Researcher: The target is the ferritin-like metal-binding protein YciE from Cellulophaga: MKHLTHLLEYQVKDLLDIELQLLQILPKIIFCAKDKYLLKLLHLHLQETTIQSIKIGQVGQVLEILHTTKTSEVMTSLIKQITLFLNKDIKSELKDAGIIAELQKIEYYKIACYDTALSYAKELKLTSITSLLNDTLNQVYEINESLTDLAENHMNKKAANKY

The starting nanobody, numbered sequentially along its chain, is: QVQLQESGGGLVQAGGSLRLSCAASGSTFIPLVMGWYRQAPGKEREQVAGIVIGGYTNYADSVKGRFTISRDNDTVYLQMNSLKPEDTAVYYCAADFNILPWFTSNYAYWGQGTQVTVSS

Structure prediction before any mutation:
Amino acid sequence: MKHLTHLLEYQVKDLLDIELQLLQILPKIIFCAKDKYLLKLLHLHLQETTIQSIKIGQVGQVLEILHTTKTSEVMTSLIKQITLFLNKDIKSELKDAGIIAELQKIEYYKIACYDTALSYAKELKLTSITSLLNDTLNQVYEINESLTDLAENHMNKKAANKY
Amino acid sequence: QVQLQESGGGLVQAGGSLRLSCAASGSTFIPLVMGWYRQAPGKEREQVAGIVIGGYTNYADSVKGRFTISRDNDTVYLQMNSLKPEDTAVYYCAADFNILPWFTSNYAYWGQGTQVTVSS
């Protein structure tokens, strides 16, 4: 199991950085957003992402990861993309709709990474890590559903109907 | 290069209050986790309080209800109320850009410390 354990550690180090980078950008996104329902969801998302960071930190502790400087290059690119979008000079309704789209790209990437880490932890029969990763993955699914609902039932309509 | 600078220490009578602050500079990232530690003469350094960027906090049992940690981006504060002589120590700011020190207390960056003295 040494080699699969190494892959799990690699994924956990990647996830530690993914959550760090997301936590860095979320306050900026909140500052740029205007719609009151989007702001409520973004504040919830910040709270939940903090919990996710703590849970992946607990996984790192169980795996005896004492320090890491690993950077997720994919996440860096996604953060660059949303940062450039936030700086665009466009109407707030379009900006709010686009914020959801960029965040969903990030959340789907997180789903892929957490799902992979969970798969490794299950094969290794690491019960405490499996529980932490599964709880986190469920939370990521729930926030992504909320982003979809807000986009489809409110924000995209608002952005399409302005005059 | 990341630098931490504490301020707000001093001499206060028992029952009084102090507010410490610490600014992190030298990085484009804001610290994910920040904390306050203290070391009294002849004792080991101990955690006082910690805070994560999203607002989650922890406290040593000895300061719960009396001390409040807060932060504003790269600056962390410690409001110390109902001070006791046993709170006398050098207080250190600590910061890191990953979550692991939340569990390990092994922070990458430390300030030089500020003296807090509580007289009876």
């Amino acid at each position: 199991m040494k080699h699969l354990t190494h892959l799990l550690e690699y994924q956990v180090k990647d996830l530690l950085d993914i959550e760090l980078q997301l936590l860095q950008i979320l306050p900026k996104i909140i500052f740029c957003a205007k719609d009151k329902y989007l702001l409520k969801l973004l504040h919830l998302h910040l709270q939940e992402t903090t919990i996710q960071s703590i849970k992946i930190g607990q996984v790192g502790q169980v795996l005896e990861i004492l320090h890491t400087t690993k950077t997720s290059e994919v996440m860096t690119s996604l953060i660059k993309q949303i940062t450039l979008f936030l700086n665009k000079d466009i109407k707030s309704e379009l900006k709010d709709a686009g914020i959801i789209a960029e965040l969903q790209k990030i959340e789907y990437y997180k789903i892929a990474c957490y799902d992979t880490a969970l798969s490794y932890a299950k094969e290794l029969k690491l019960t405490s890590i499996t529980s932490l990763l599964n709880d986190t993955l469920n939370q990521v699914y729930e926030i992504n559903e909320s982003l979809t609902d807000l986009a489809e039932n409110h924000m995209n309509k608002k952005a399409a109907n302005k005059y | 290069q990341v630098q931490l600078q504490e301020s707000g220490g001093g001499l206060v009578q028992a029952g009084g209050s102090l507010r410490l602050s610490c600014a992190a500079s030298g990085s484009t990232f804001i610290p994910l986790v920040m904390g306050w530690y203290r070391q009294a003469p002849g004792k080991e350094r101990e955690q006082v309080a910690g805070i994560v960027i999203g607002g989650y906090t922890n406290y040593a049992d000895s300061v719960k209800g009396r001390f409040t940690i807060s932060r504003d981006n790269d600056t962390v504060y410690l409001q110390m109320n109902s001070l006791k002589p046993e709170d006398t120590a050098v207080y250190y700011c600590a910061a890191d850009f990953n979550i692991l020190p939340w569990f390990t207390s092994n922070y990458a960056y430390w300030g030089q410390g500020t003296q807090v003295t509580v007289s009876s």

Modeller: All structures and outcomes here are a structural model's predictions, plausible but not verified by measurement.

Researcher: The first mutant combines T28D, V52F, F97L and N98S. Binder V52 rests against target T50, F97 and N98 graze target L20 and T68 respectively, and T28 has no stable contact. What happens?

Modeller: The predicted effect is negative, so the starting design remains the running best. No reliable binding pose emerges, and no single substitution can be blamed.

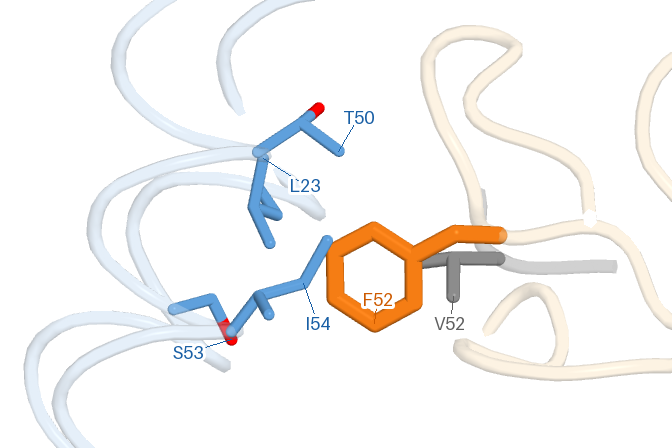
V52F near target L23, T50, S53 and I54, with the old side chain gray, the new one orange and target residues blue. Each close-up shows one of several predicted models, with close polar atoms joined by dashes; the text follows the consensus of the predictions, so the two can differ.

Researcher: What about V52F alone, enlarging that CDR2 side chain against target T50?

Modeller: Predicted affinity is lower, and valine stays. The pose is again uncertain; the ring may be hard to accommodate with the surrounding loops as they are.

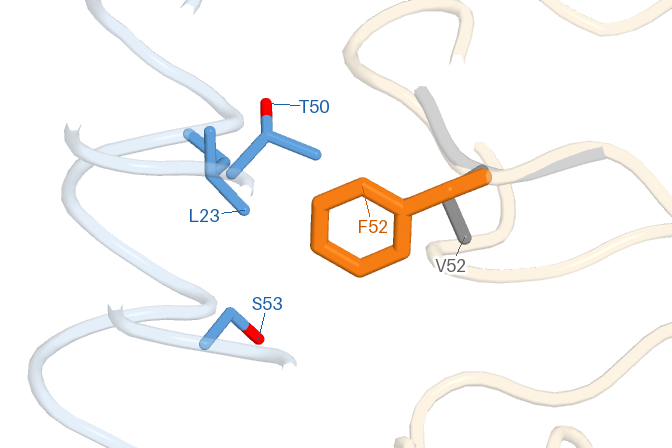
V52F laid onto the earlier pose, beside target L23, T50 and S53.

Researcher: Next come F29Q, I30Q, I53V and N98Y. In CDR1, F29 leans on target Q24, to which I30 makes a backbone hydrogen bond. Binder I53 meets target L23, and N98 brushes target T68.

Modeller: The set is predicted to be damaging and is dropped. Losing hydrophobic surface from CDR1 and CDR2 could matter, but there is no dependable pose to show it.

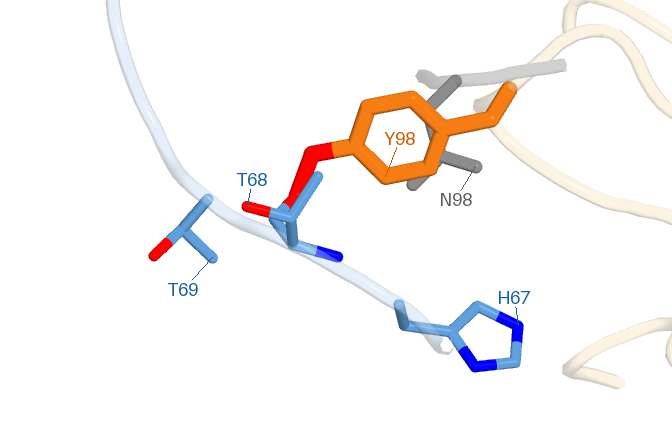
N98Y with target H67, T68 and T69.

Researcher: How does Y56I fare? This CDR2 tyrosine lies against target T50, I51 and I54.

Modeller: Predicted affinity is higher, making this the running best. Isoleucine keeps all three partners, so a compact aliphatic group probably suits this largely nonpolar helical patch better than a phenol ring.

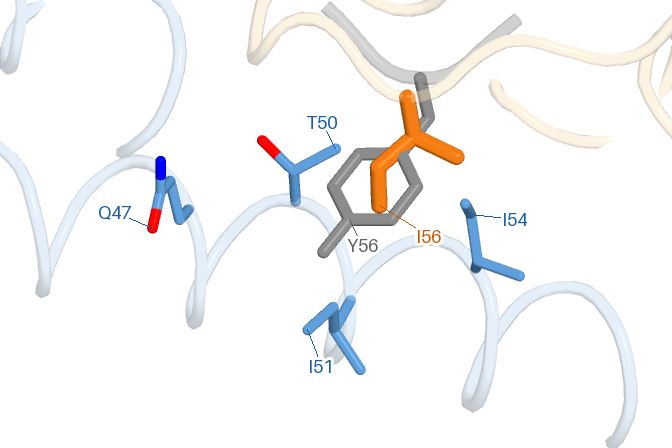
Y56I with target Q47, T50, I51 and I54.

Researcher: With binder I56 in place, what does V52F do at the contact with target T50?

Modeller: The predicted effect is strongly negative, and the running best stands. No convincing pose appears, so shrinking binder residue 56 seems insufficient to accommodate the ring.

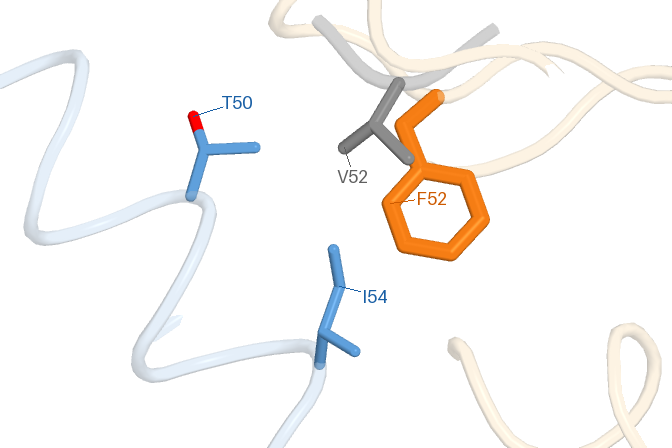
V52F beside target T50 and I54.

Researcher: And F29Y, on the CDR1 ring that touches target Q24?

Modeller: It is predicted to be tolerated, without a gain, and is not kept. Tyrosine meets Q24 too, and its hydroxyl apparently adds little.

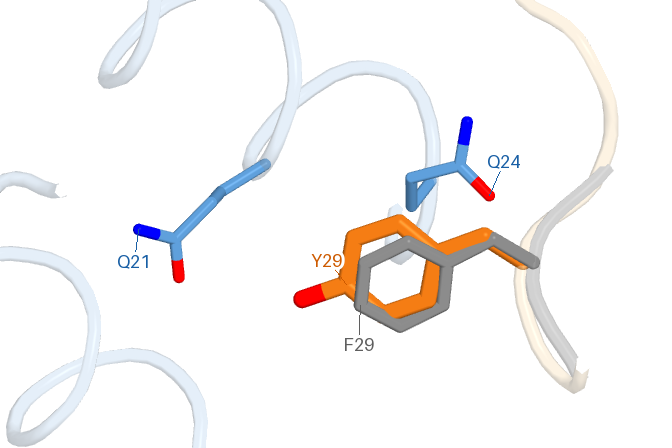
F29Y with target Q21 and Q24.

Researcher: Also in CDR1, L32 sits against target L20 and L23. What about L32I?

Modeller: Predicted affinity is about the same, so leucine stays. Isoleucine retains both partners and adds target Q24, while binder L100 loses target I65. These changes may offset each other.

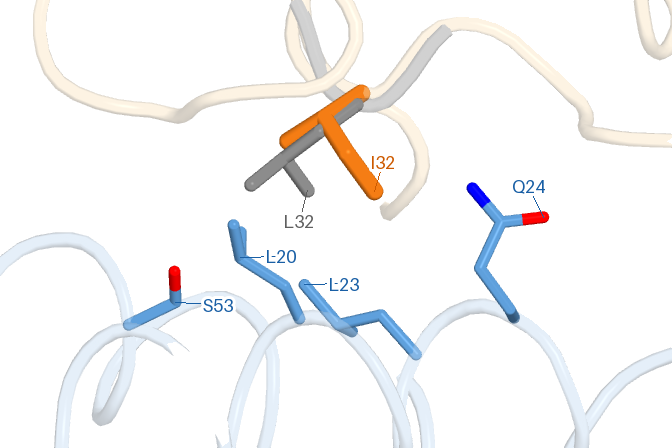
L32I with target L20, L23, Q24 and S53.

Researcher: Now take F29K, P31L, V52F and G54A together. Binder F29 contacts target Q24 and P31 has no steady partner. Both V52 and G54 engage target T50, the glycine through a backbone hydrogen bond.

Modeller: Predicted affinity is much higher, and all four enter the running best. F52 spans target T50 and I54, while A54 trades the hydrogen bond for packing against target L46 and Q47. K29 only skims target Q24, and L31 makes no lasting contact.

Elsewhere, binder I30 gains target P27, L32 moves from target L20 to Q24, and F97 gains a backbone hydrogen bond to Q24. Binder I53 and I99 lose target L23 and I54, respectively. Since V52F alone is unfavorable, its companions probably let the loops settle around the ring, though none can be credited individually.

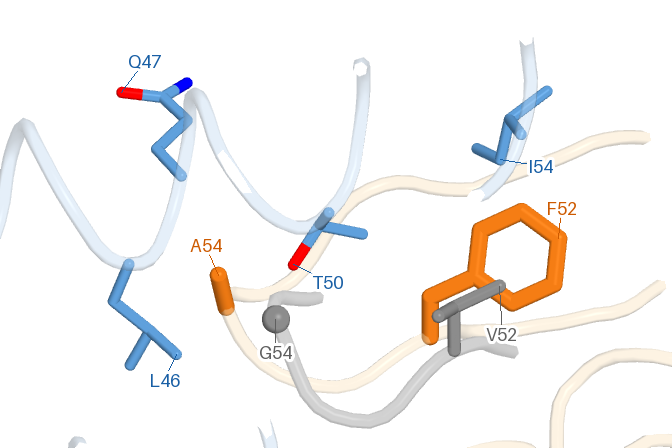
G54A and V52F with target L46, Q47, T50 and I54.

Researcher: What of I30D, L32F, F97L and I99V? Binder I30 and F97 make backbone hydrogen bonds to target Q24, and I30 also rests on Q24 and P27. L32 contacts target L23 and Q24, while I99 grazes target L23 and S53.

Modeller: This mutant is predicted to be very damaging and is discarded. D30 has no steady contact, and L97 merely brushes target L20. F32 reaches target L23, T50 and S53, and V99 meets target S53 and I54, but that apparently cannot offset losing both hydrogen bonds and the packing around Q24.

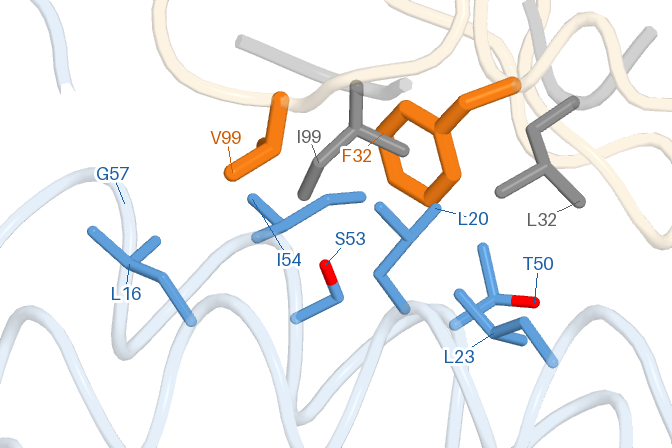
L32F and I99V with target L16, L20, L23, T50, S53, I54 and G57.

Researcher: F97W changes the CDR3 residue that makes a backbone hydrogen bond to target Q24. What follows?

Modeller: It is predicted to be advantageous and joins the running best. Tryptophan preserves the bond and adds packing against target L20, although binder A54 loses its packing with target L46. The broader ring likely covers the hydrophobic L20 better.

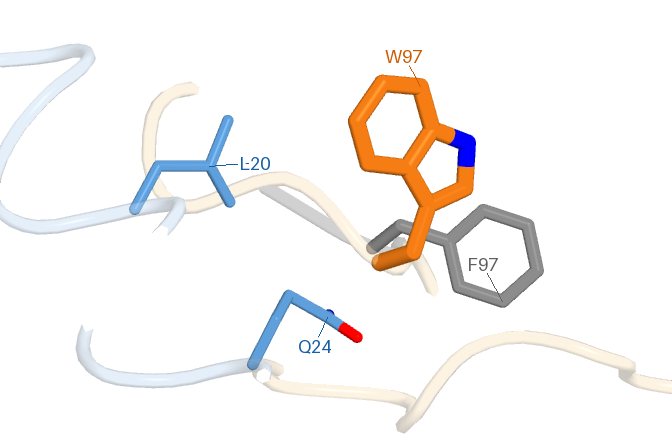
F97W with target L20 and Q24.

Researcher: How about L32Y, where the leucine nestles against target L23 and Q24?

Modeller: Predicted affinity is far lower, so L32 remains. With no trustworthy pose, I can only infer that a large ring with a polar tip fits poorly here.

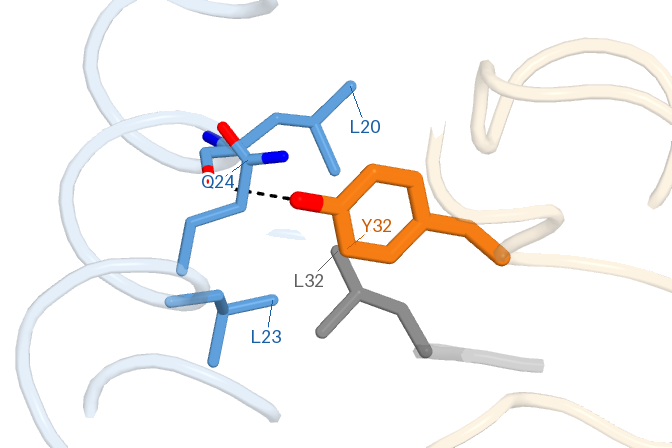
L32Y with target L20, L23 and Q24.

Researcher: In CDR3, I99 now lies against target L16 and L20. What does I99M do?

Modeller: The predicted effect is neutral, and isoleucine is retained. Methionine touches target L16 and S53, while binder L100 loses L16. The flexible chain seems to redistribute packing without improving it.

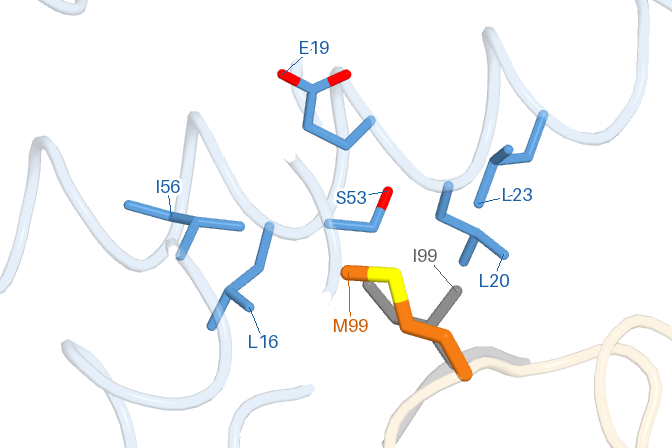
I99M with the target's L16, E19, L20, L23, S53 and I56.

Researcher: And N98K next door? That asparagine makes only glancing contact with target L20.

Modeller: The predicted effect is strongly negative, so N98 stays. Lysine hardly reaches L20 either, but the pose shifts. Binder L32, I56 and L100 lose target Q24, I54 and L16, respectively, while A54 gains target L46 and I99 gains target L23. Asparagine may help shape CDR3, or the added charge may be unwelcome; the direct contact does not explain it.

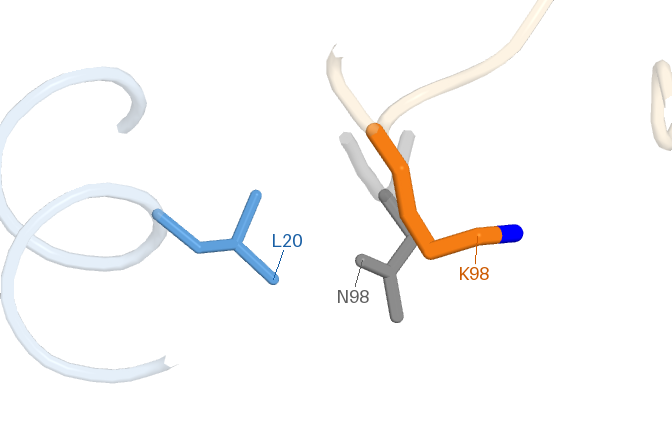
N98K beside target L20.

Researcher: Consider L32P, N98L, L100F and F103L. Binder L32 meets target L23 and Q24, and N98 skims target L20. L100 contacts target L16 and L66, while F103 covers target I54, G57, Q58 and L66.

Modeller: Together they are predicted to be severely damaging and are not adopted. The pose is unresolved. Proline could distort CDR1, and the other changes could disturb CDR3 packing, but their effects cannot be separated.

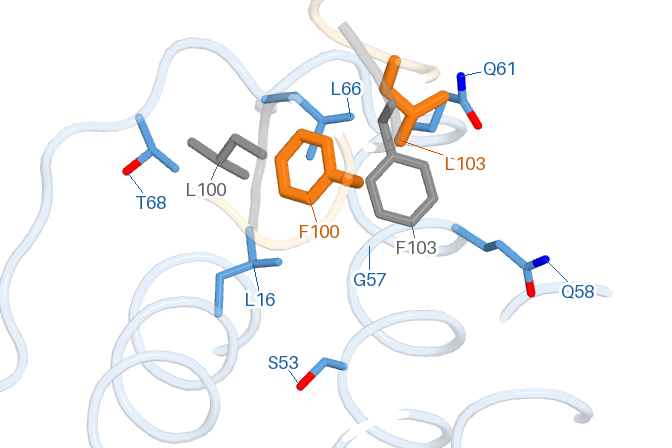
F103L and L100F laid onto the earlier pose, with target L16, S53, G57, Q58, Q61, L66 and T68.

Researcher: What about L32I, F52M, I99L and F103N? Binder L32 and F103 start with those same partners, F52 touches target L23, T50 and I54, and I99 touches target L16 and L20.

Modeller: Predicted affinity is much lower, leaving the running best unchanged. I32 swaps target Q24 for L20, M52 loses target L23, and L99 moves to target S53. N103 only grazes the helix, binder W97 loses its hydrogen bond, and CDR3 lets go of target L66. Replacing a broad ring with a small polar amide plausibly contributes, though it is not isolated.

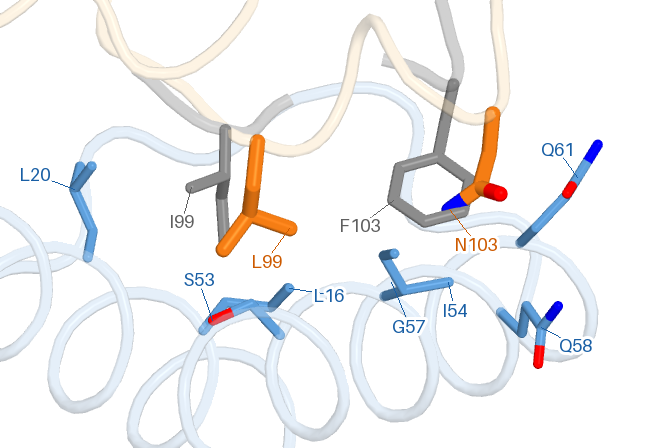
F103N and I99L with target L16, L20, S53, I54, G57, Q58 and Q61.

Researcher: Another mutant carries K29I, F52L, A54V and F103W. Both phenylalanines begin packed as before, while K29 lightly touches target Q24 and A54 skirts target L46, Q47 and T50.

Modeller: The predicted effect is sharply negative, and none is kept. The nanobody sits differently, with L52 on target L20 and V54 on target L16, L20 and S53. Neither I29 nor W103 holds a steady contact, suggesting that hydrophobicity cannot replace a matching shape.

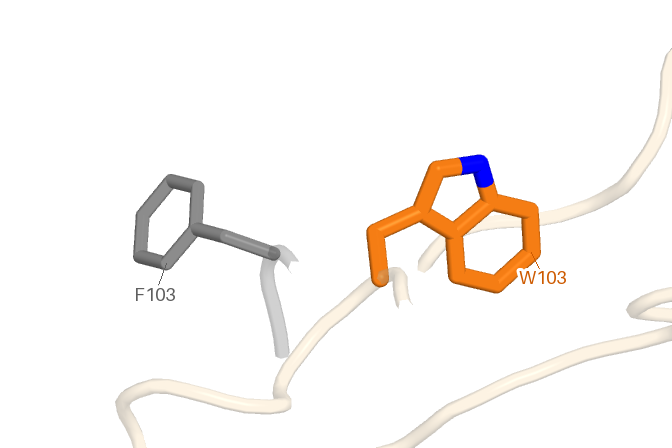
F103W with the old binder laid onto the new pose and no target residue close enough to draw.

Researcher: And I56L, W97I, L100G and F103H? Binder I56 contacts target T50 and I54, W97 engages target L20 and Q24, and L100 bridges target L16 and L66. F103 covers the patch around target G57.

Modeller: That combination is predicted to be highly damaging and is set aside. No pose is reliable. CDR3 gives up considerable nonpolar surface, and glycine may loosen the loop, either of which could contribute.

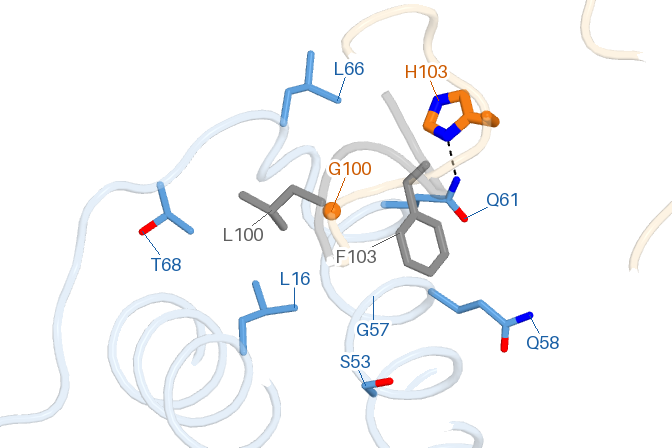
F103H and L100G with target L16, S53, G57, Q58, Q61, L66 and T68.

Researcher: What does L32I alone do now that the leucine sits against target L23 and Q24?

Modeller: Predicted affinity is lower, so leucine stays. Isoleucine keeps both partners, but binder T104 loses target L66. The same substitution is neutral earlier, so the rearranged interface may be less accepting of branching near the backbone.

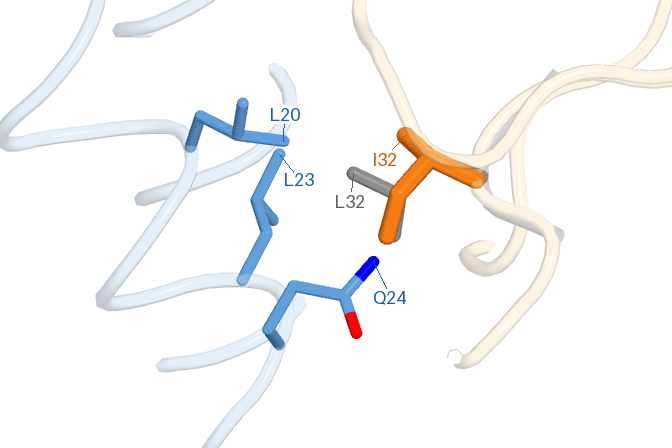
L32I with target L20, L23 and Q24.

Researcher: Which design is best overall?

Modeller: The one carrying F29K, P31L, V52F, G54A, Y56I and F97W, with a confidently modelled interface and much higher predicted affinity than the start: QVQLQESGGGLVQAGGSLRLSCAASGSTKILLVMGWYRQAPGKEREQVAGIFIAGITNYADSVKGRFTISRDNDTVYLQMNSLKPEDTAVYYCAADWNILPWFTSNYAYWGQGTQVTVSS

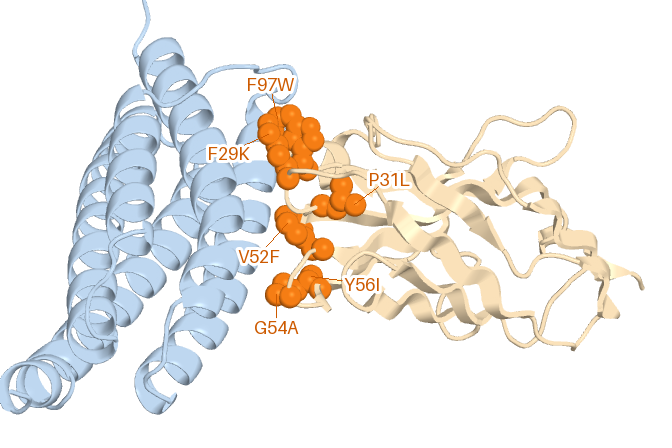
The final complex, with the target pale blue, the binder pale orange and side chains that differ from the start as orange spheres.

Researcher: What does this target want from a binder?

Modeller: The predictions favor closely fitted hydrophobic side chains along its helices, plus backbone hydrogen bonds from binder I30 and W97 to target Q24. In CDR1, they favor I30 against target P27 and leucine at 32 against target L23 and Q24. In CDR2, isoleucine at 56 suits target T50 and I54, as does phenylalanine at 52, though only alongside its companion substitutions.

In CDR3, they favor tryptophan at 97 over target L20, and nonpolar chains at 99 and 100 around target L16. Binder F103 covers target I54, G57, Q58 and L66, flanked by W102 and T104, although the case for its ring rests on combined mutants.

The predictions argue against tyrosine or isoleucine at 32 in this design, lysine at 98, and combinations that remove the Q24 hydrogen bonds or strip hydrophobic surface from CDR3.